# Side-chain replacements in a minibinder against a Vibrio DUF4272 protein

The target is a DUF4272 domain-containing protein from Vibrio.

Target sequence: MNNLALTIGGESEDTPRSSKEIAERALCLFVLIEHVMTDHEDAMERRLWLEDKGLTNSLTKPEREFLYSDNPTKQQDINTSWLSECLCILLWSIGYHATIPSNSIKYDAESCMDFMPEYSDVTVDEFISKSLRRSLPDLYKMALDIQSAHREAIDISGASEIIQERHLAINWVVGYCGLPWELVTTDT

Starting binder sequence: MKEFNYDLTEEQEKALEIHEEAFEKLKEYAEEDPDLKEEAEELLDLAEHVIEYVYKNGLKGWNDRKAFKYALEMMMELIEEYEEENQ

Here is the predicted structure of the unmutated complex.
């Protein structure tokens, strides 16, 4: 009888995202980040690439609106630029990065170009098949570390954006409250 | 010895004591058995992280309770299995 687990609360039914889910999300995030960094140049090529690879269903509605807009707003660019921190966590989660940068140092999205299909000879299928999601102990440790850092950063305003984005991403990875990407939160 | 940084319920305090007892027991068994040490390495690391986290932050979030529950349940399974093999 597992009475102890019942007394501390918490739901046990949610499952972490799969390597495939994380990898597909990471591919979409990189495309969106690239769209911002290139000032929307070659947008049609980007859209067609995602369509051809069958990845458009891995975009959220706001992300689709951004990518397919002929005249994205500055606010859309700003919001999308922060997805680099989410991408960092997703790539770490599936074994493409051994570590993440300090909580005060923005992730350099160019650091992943050598293994992303958009910039390498690696196919999408190969990228996904080589993705190896970390063990539950590793994922939970990272989630707790990011959560602790986020709580601490709220008291020190300067790093809260980096940590908040990483916190949302790791919560999505671990299946926080079973929420989809667009709805995932850091506190409920 | 250790002090709580946050208020825990009486039930949470008891659960933490049980978690610490399981951690120390599994750690001792792992020191005696290299195969168990290898099997339990990541779990023991998580369990220690969870203990430190709870003393600093309490058990207030969904992630806290999920990680705590997972670590405790898995430790209890390994302890029970080891003790059955060595009766």
């Amino acid at each position: 009888m597992n009475n102890l687990a019942l007394t501390i609360g918490g739901e046990s039914e949610d499952t972490p995202r799969s390597s495939k889910e994380i990898a597909e999300r990471a591919l979409c995030l990189f495309v969106l980040i690239e769209h911002v960094m290139t000032d929307h140049e070659d947008a049609m090529e980007r859209r067609l690439w995602l369509e051809d690879k069958g990845l458009t269903n891995s975009l959220t509605k706001p992300e689709r609106e951004f990518l397919y807009s002929d005249n994205p707003t500055k606010q859309q660019d700003i919001n999308t630029s922060w997805l680099s921190e989410c991408l960092c966590i997703l790539l770490w989660s599936i074994g493409y990065h051994a570590t993440i940068p300090s909580n005060s140092i923005k992730y350099d999205a160019e650091s992943c170009m050598d293994f992303m299909p958009e910039y390498s000879d690696v196919t999408v299928d190969e990228f996904i098949s080589k993705s190896l999601r970390r063990s539950l102990p590793d994922l939970y440790k990272m989630a707790l570390d990011i959560q602790s850092a986020h709580r601490e950063a709220i008291d020190i305003s300067g790093a809260s954006e980096i940590i908040q984005e990483r916190h949302l991403a790791i919560n999505w990875v671990v299946g926080y409250c079973g929420l989809p990407w667009e709805l995932v939160t850091t506190d409920t | 010895m250790k002090e709580f940084n946050y208020d825990l319920t009486e039930e949470q305090e008891k659960a933490l004591e049980i978690h610490e007892e399981a951690f120390e027991k599994l750690k001792e068994y792992a020191e005696e058995d290299p195969d168990l040490k290898e099997e339990a390495e990541e779990l023991l690391d998580l369990a220690e992280h969870v203990i430190e986290y709870v003393y600093k932050n309490g058990l207030k979030g969904w992630n806290d309770r999920k990680a705590f529950k997972y670590a405790l349940e898995m430790m209890m399974e390994l302890i029970e299995e080891y003790e059955e093999e060595n009766q």

All structures and outcomes here are computed predictions, not measurements.

## Design 1

The starting binder, the first incumbent, receives D to N at position 45 and L to W at position 46. D45 forms a salt bridge with target K141, and L46 rests against target P137, Y140 and K141.

Predicted affinity decreases sharply, and the replacements are dropped. The binder cannot be placed reliably, so its new contacts are unknown. Tryptophan may be too bulky here, and asparagine gives up a charge pair, but the effects cannot be separated.

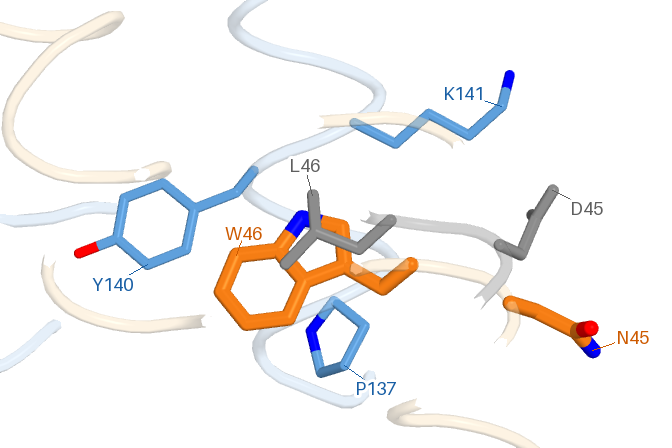
L to W at position 46 and D to N at position 45, with old side chains in gray, new ones in orange, and target P137, Y140 and K141 in blue. Dashes in these pictures mark polar contacts in a single prediction; the discussion ignores those that don't recur across predictions.

## Design 2

The replacements are L to V at position 46 and H to I at position 49. Both original residues touch target K141, and L46 also meets target P137 and Y140.

This design comes out far behind the incumbent in the prediction. Again, no dependable binding arrangement emerges. Valine may be too short to fill leucine's place, and both new residues are β-branched, which could unsettle the binder's second helix.

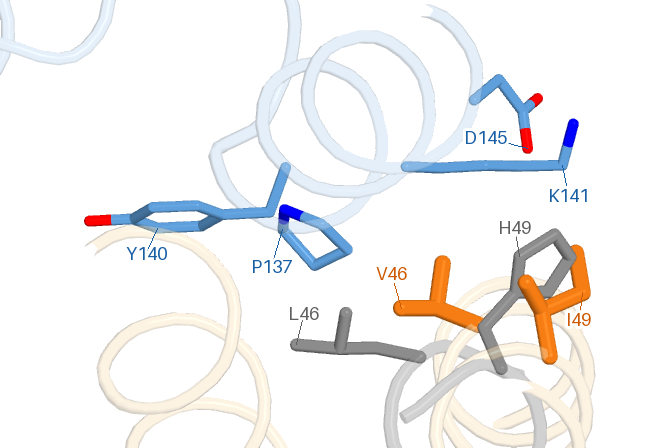
L to V at position 46 and H to I at position 49, beside target P137, Y140, K141 and D145.

## Design 3

I to S at position 18 accompanies Y to N at position 70. I18, in the first helix, contacts target L4, while Y70, in the third, covers target L136, P137 and Y140.

The pair is predicted to weaken binding and is not kept. S18 makes no consistent contact, and N70 retains only target Y140. Small polar side chains probably bury less nonpolar surface at both sites.

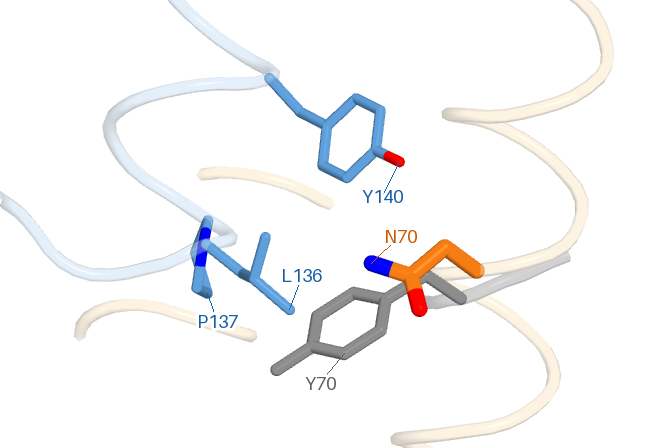
Y to N at position 70, with target L136, P137 and Y140.

## Design 4

The third helix receives D to S at position 64 and E to P at position 73. D64 hydrogen-bonds to target Q147, whereas E73 only grazes target A5.

By the model, this design is less likely to bind than the incumbent. S64 loses the hydrogen bond and just brushes target L144, and P73 has no lasting contact. Proline lacks the backbone hydrogen that a helix uses for bonding, so distortion is a plausible cause, although it is not tested alone.

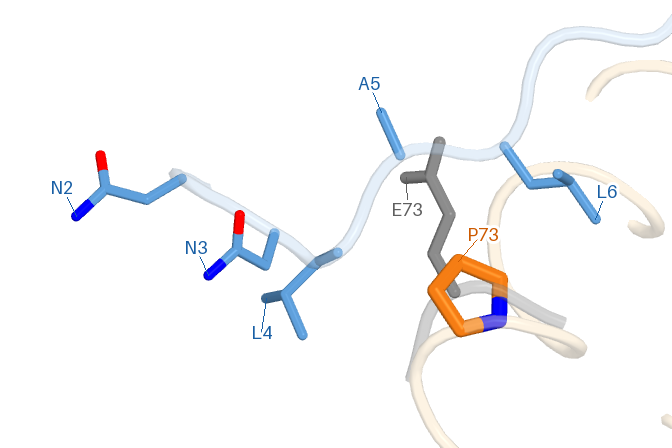
E to P at position 73, with target residues N2 through L6.

## Design 5

This design combines H to R at position 49 with N to Y at position 63. H49 lies against target K141, and N63 hydrogen-bonds to target Q147 and N171.

Predicted affinity decreases, and the incumbent stays. R49 adds a salt bridge to target D145. Y63 bonds to the backbone of target Y140 and contacts target Y140, A143, L144, V174 and Y176. The extra packing may fail to compensate for losing asparagine's hydrogen bonds.

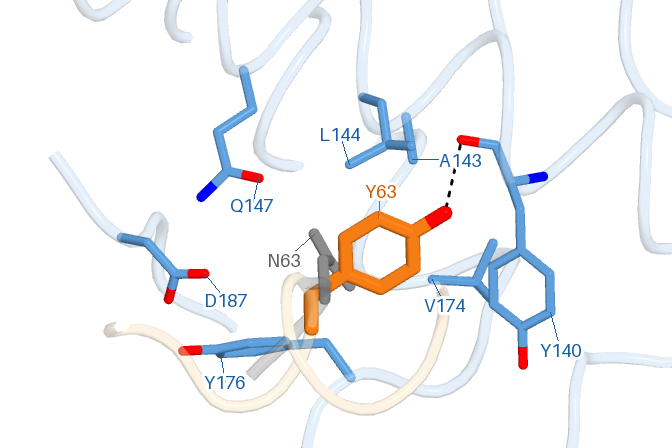
N to Y at position 63, among target Y140, A143, L144, Q147, V174 and Y176.

## Design 6

The replacements are R to Y at position 65 and Y to K at position 70. R65 touches target G9, and Y70 lies across target L136, P137 and Y140.

Together they are predicted to destabilize the complex, and neither is retained. Y65 contacts target I8 instead, and K70 keeps only target Y140. A flexible, charged lysine is probably a poor substitute for a ring on this nonpolar patch, though position 65 may contribute.

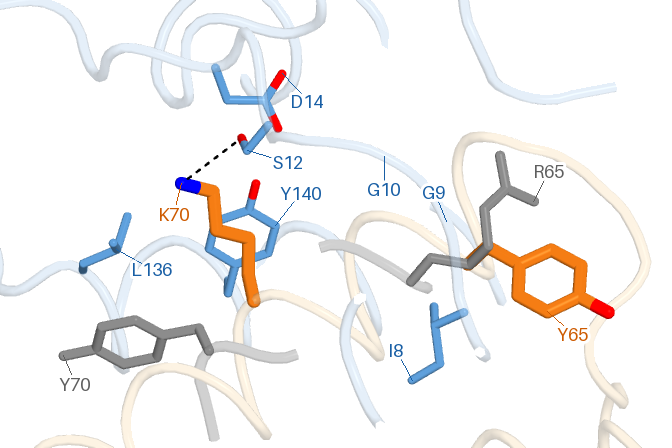
R to Y at position 65 and Y to K at position 70, with target I8, G9, L136 and Y140.

## Design 7

E to R at position 42 is paired with G to D at position 61. E42 hydrogen-bonds to target S135, touches target P137 and sits near the like charge of target D138. G61, in a loop, has no regular partner on the target.

Predicted affinity increases greatly, and this design becomes the incumbent. R42 still touches target P137 and forms a salt bridge with target D138, while D61 forms another with target R151. Better charge matching, including relief of the repulsion at position 42, is the likely reason, but neither replacement can be credited alone.

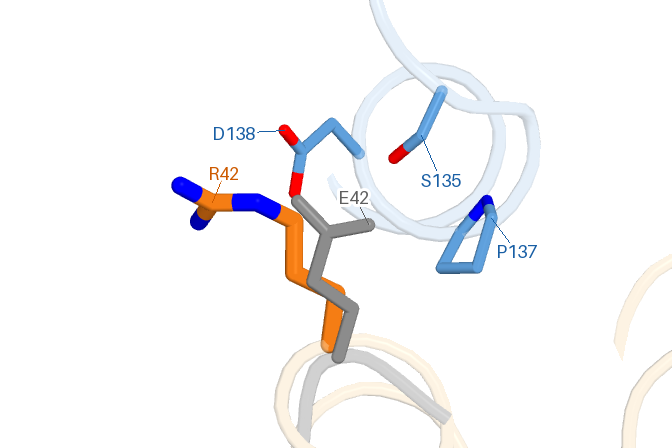
E to R at position 42, beside target S135, P137 and D138.

## Design 8

This design makes Y to H at position 53 and F to Y at position 68. In the incumbent, Y53 rests on target L144 and hydrogen-bonds to target Q147 and R151, while F68 has no persistent contact.

It comes out ahead in the prediction, and both replacements are carried forward. H53 keeps target L144 but loses the hydrogen bonds, and Y68 reaches target A5. That added contact may help, but the contacts do not clearly explain the gain.

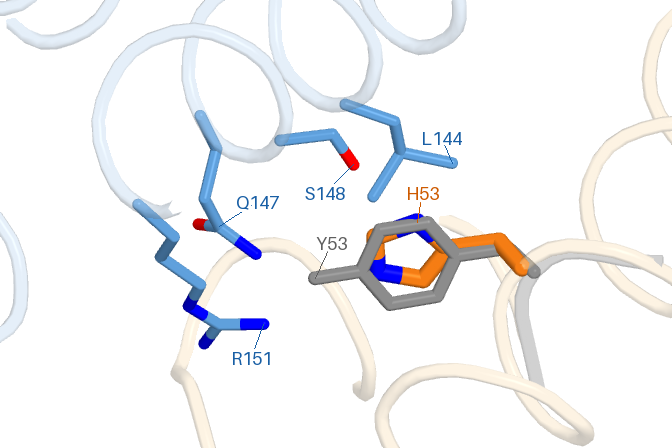
Y to H at position 53, with target L144, Q147, S148 and R151.

## Design 9

H to R at position 49 is now combined with K to Y at position 69. H49 contacts target K141 and L144 and hydrogen-bonds to target D145, and K69 touches target G9.

Predicted affinity is essentially unchanged, so the incumbent stands. R49 keeps the packing, forms a salt bridge with target D145, and bonds to target S148 and the backbone of target L144. Y69 makes no sustained contact, and binder D45 loses its salt bridge to target K141, so gains and losses may cancel.

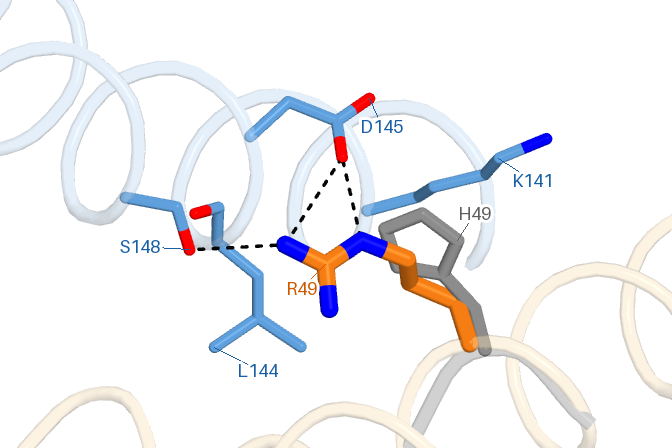
H to R at position 49, with target K141, L144, D145 and S148.

## Design 10

The replacements are N to D at position 63 and Y to N at position 70. N63 hydrogen-bonds to target Q147 and N171 and touches target Y176. Y70 covers target L136, P137 and Y140.

The model makes this design far less likely to bind, and it is discarded. Its placement is too uncertain to assign contacts. Aspartate lacks asparagine's side-chain hydrogen-bond donor and adds a charge, which may compound the loss of the ring at position 70.

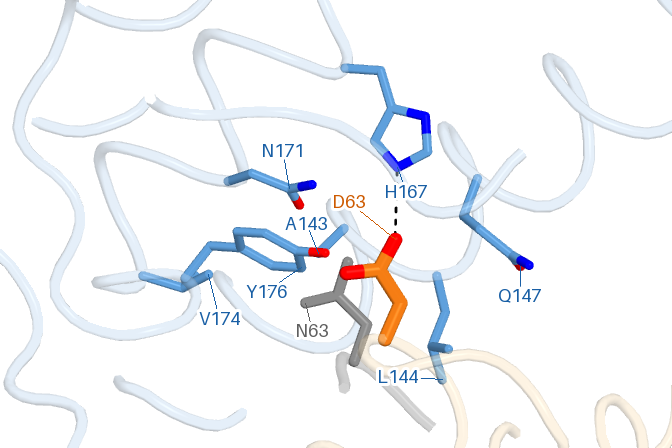
N to D at position 63, among target L144, Q147, H167, N171 and Y176.

## Design 11

K to R at position 2 accompanies H to Y at position 53. K2, in a loop, does not consistently reach the target, and H53 rests on target L144.

The pair is predicted to weaken binding greatly, leaving the incumbent in place. R2 also lacks a partner, while Y53 contacts target L144 and S148 and hydrogen-bonds to target Q147 and R151. Binder D61 exchanges its hydrogen bond to target Y176 for a salt bridge to target R151. These contacts do not account for so large a decline.

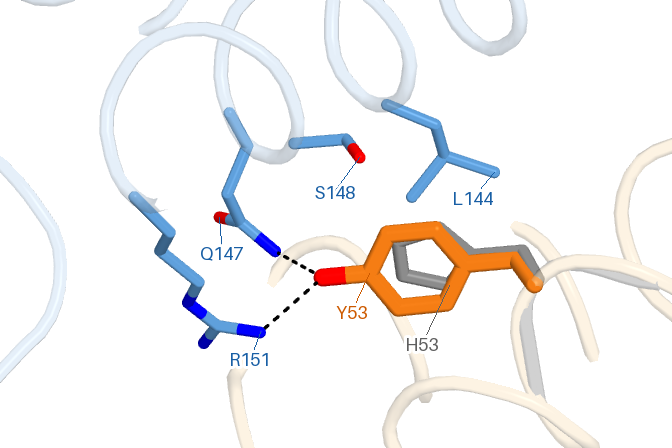
H to Y at position 53, beside target L144, Q147, S148 and R151.

## Design 12

This design carries N to K at position 5 and D to A at position 64. The loop residue N5 has no stable target contact, and D64 hydrogen-bonds to target Q147.

It finishes about level with the incumbent in the prediction and is not adopted. K5 forms a salt bridge with target D155, while A64 only skims target L144. Either the D64 hydrogen bond matters little or the new contacts offset its loss.

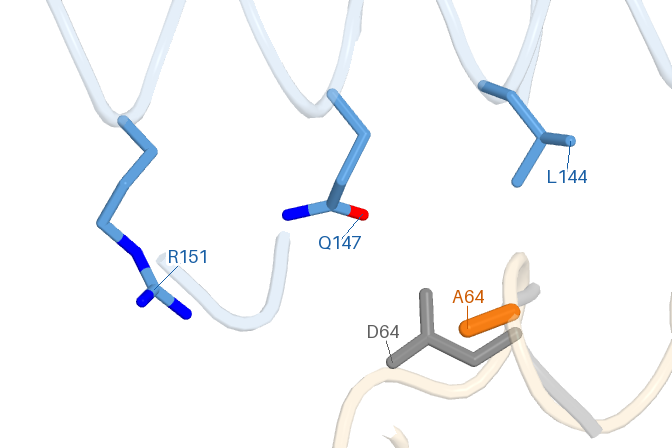
D to A at position 64, with target L144, Q147 and R151.

## Design 13

The replacements are R to S at position 42 and K to D at position 60. R42 touches target P137 and pairs with target D138, whereas K60, in a loop, has no fixed target partner.

Predicted affinity stays about the same, and the incumbent remains. S42 keeps the contact with target P137 without the salt bridge, and D60 gains no partner. This suggests that avoiding a negative charge at position 42 matters more than supplying a positive one.

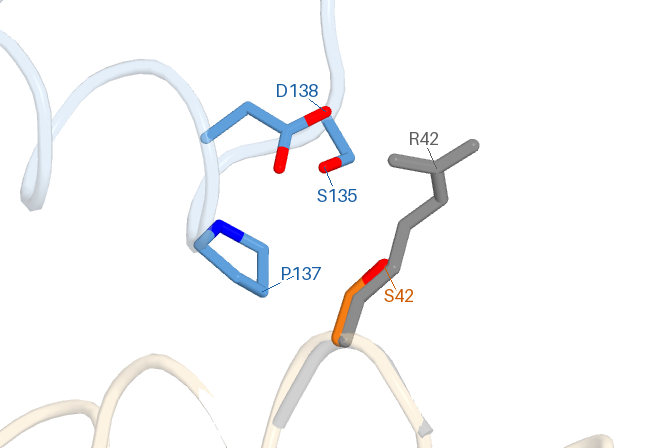
R to S at position 42, beside target S135, P137 and D138.

## Design 14

H to Y at position 53 is combined with D to A at position 64. H53 contacts target L144, and D64 hydrogen-bonds to target Q147.

The predicted stability of the complex is little changed, and neither replacement is kept. Y53 again meets target L144 and S148 and bonds to target Q147 and R151, while A64 scarcely reaches target L144. Given design 11, the effect of tyrosine appears to depend on context. It may be easier to accommodate when D64 no longer shares target Q147, though an effect of R2 in that design cannot be excluded.

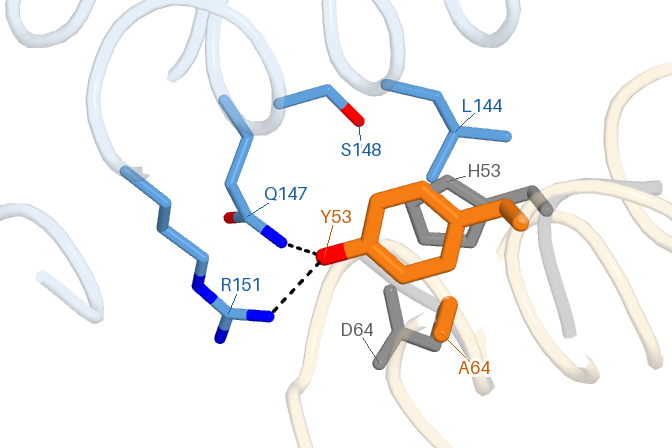
H to Y at position 53 and D to A at position 64, with target L144, Q147, S148 and R151.

## Design 15

The replacements are A to F at position 15 and L to F at position 43. A15 makes only glancing contact with target I8, as does L43 with target P137.

This design comes out behind the incumbent in the prediction. F15 lies against target L4 and I8, and F43 against target P137, but binder D45 and Y68 lose their packing against target K141 and A5, respectively. The larger rings may disturb the fit nearby.

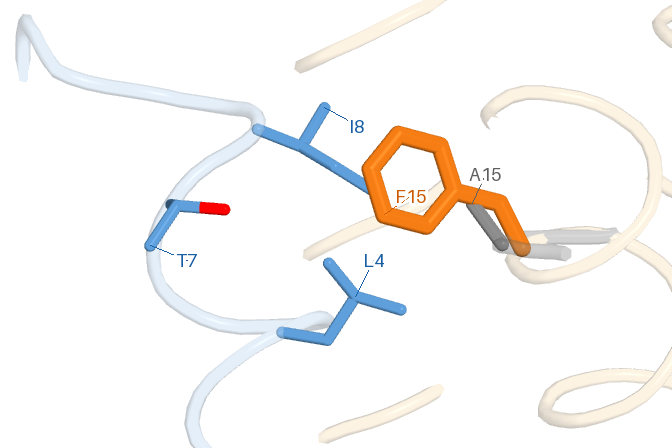
A to F at position 15, with target L4, T7 and I8.

## The best design and what the predictions favor

Design 8 is the best overall, far ahead of the starting binder in the prediction and with a confidently modelled interface. It carries E to R at position 42, Y to H at position 53, G to D at position 61 and F to Y at position 68.

Final binder sequence: MKEFNYDLTEEQEKALEIHEEAFEKLKEYAEEDPDLKEEAERLLDLAEHVIEHVYKNGLKDWNDRKAYKYALEMMMELIEEYEEENQ

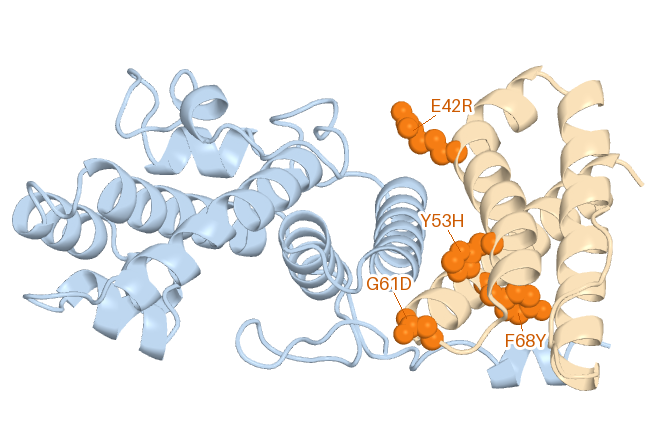
The final complex, with the target in pale blue, the binder in pale orange and side chains that differ from the start as orange spheres.

The binder's second and third helices carry most of the interface. Because replacements come in pairs, preferences at single positions are inferences. The predictions favor leucine at position 46 and tyrosine at position 70 against the nonpolar surface around target P137 and Y140, and a neutral amide at position 63 for target Q147 and N171. Binder D45 and H49 complement target K141 and D145. Binder W62 and K66 also make contacts but are never varied.

The predictions also favor a non-acidic residue at position 42, near target D138, together with aspartate at position 61, and histidine at position 53 together with tyrosine at position 68. Position 64 can tolerate alanine. They disfavor designs that resize L46, replace Y70 with asparagine or lysine, put proline in the third helix, or add rings at both positions 15 and 43. Additional contacts alone do not reliably increase predicted affinity.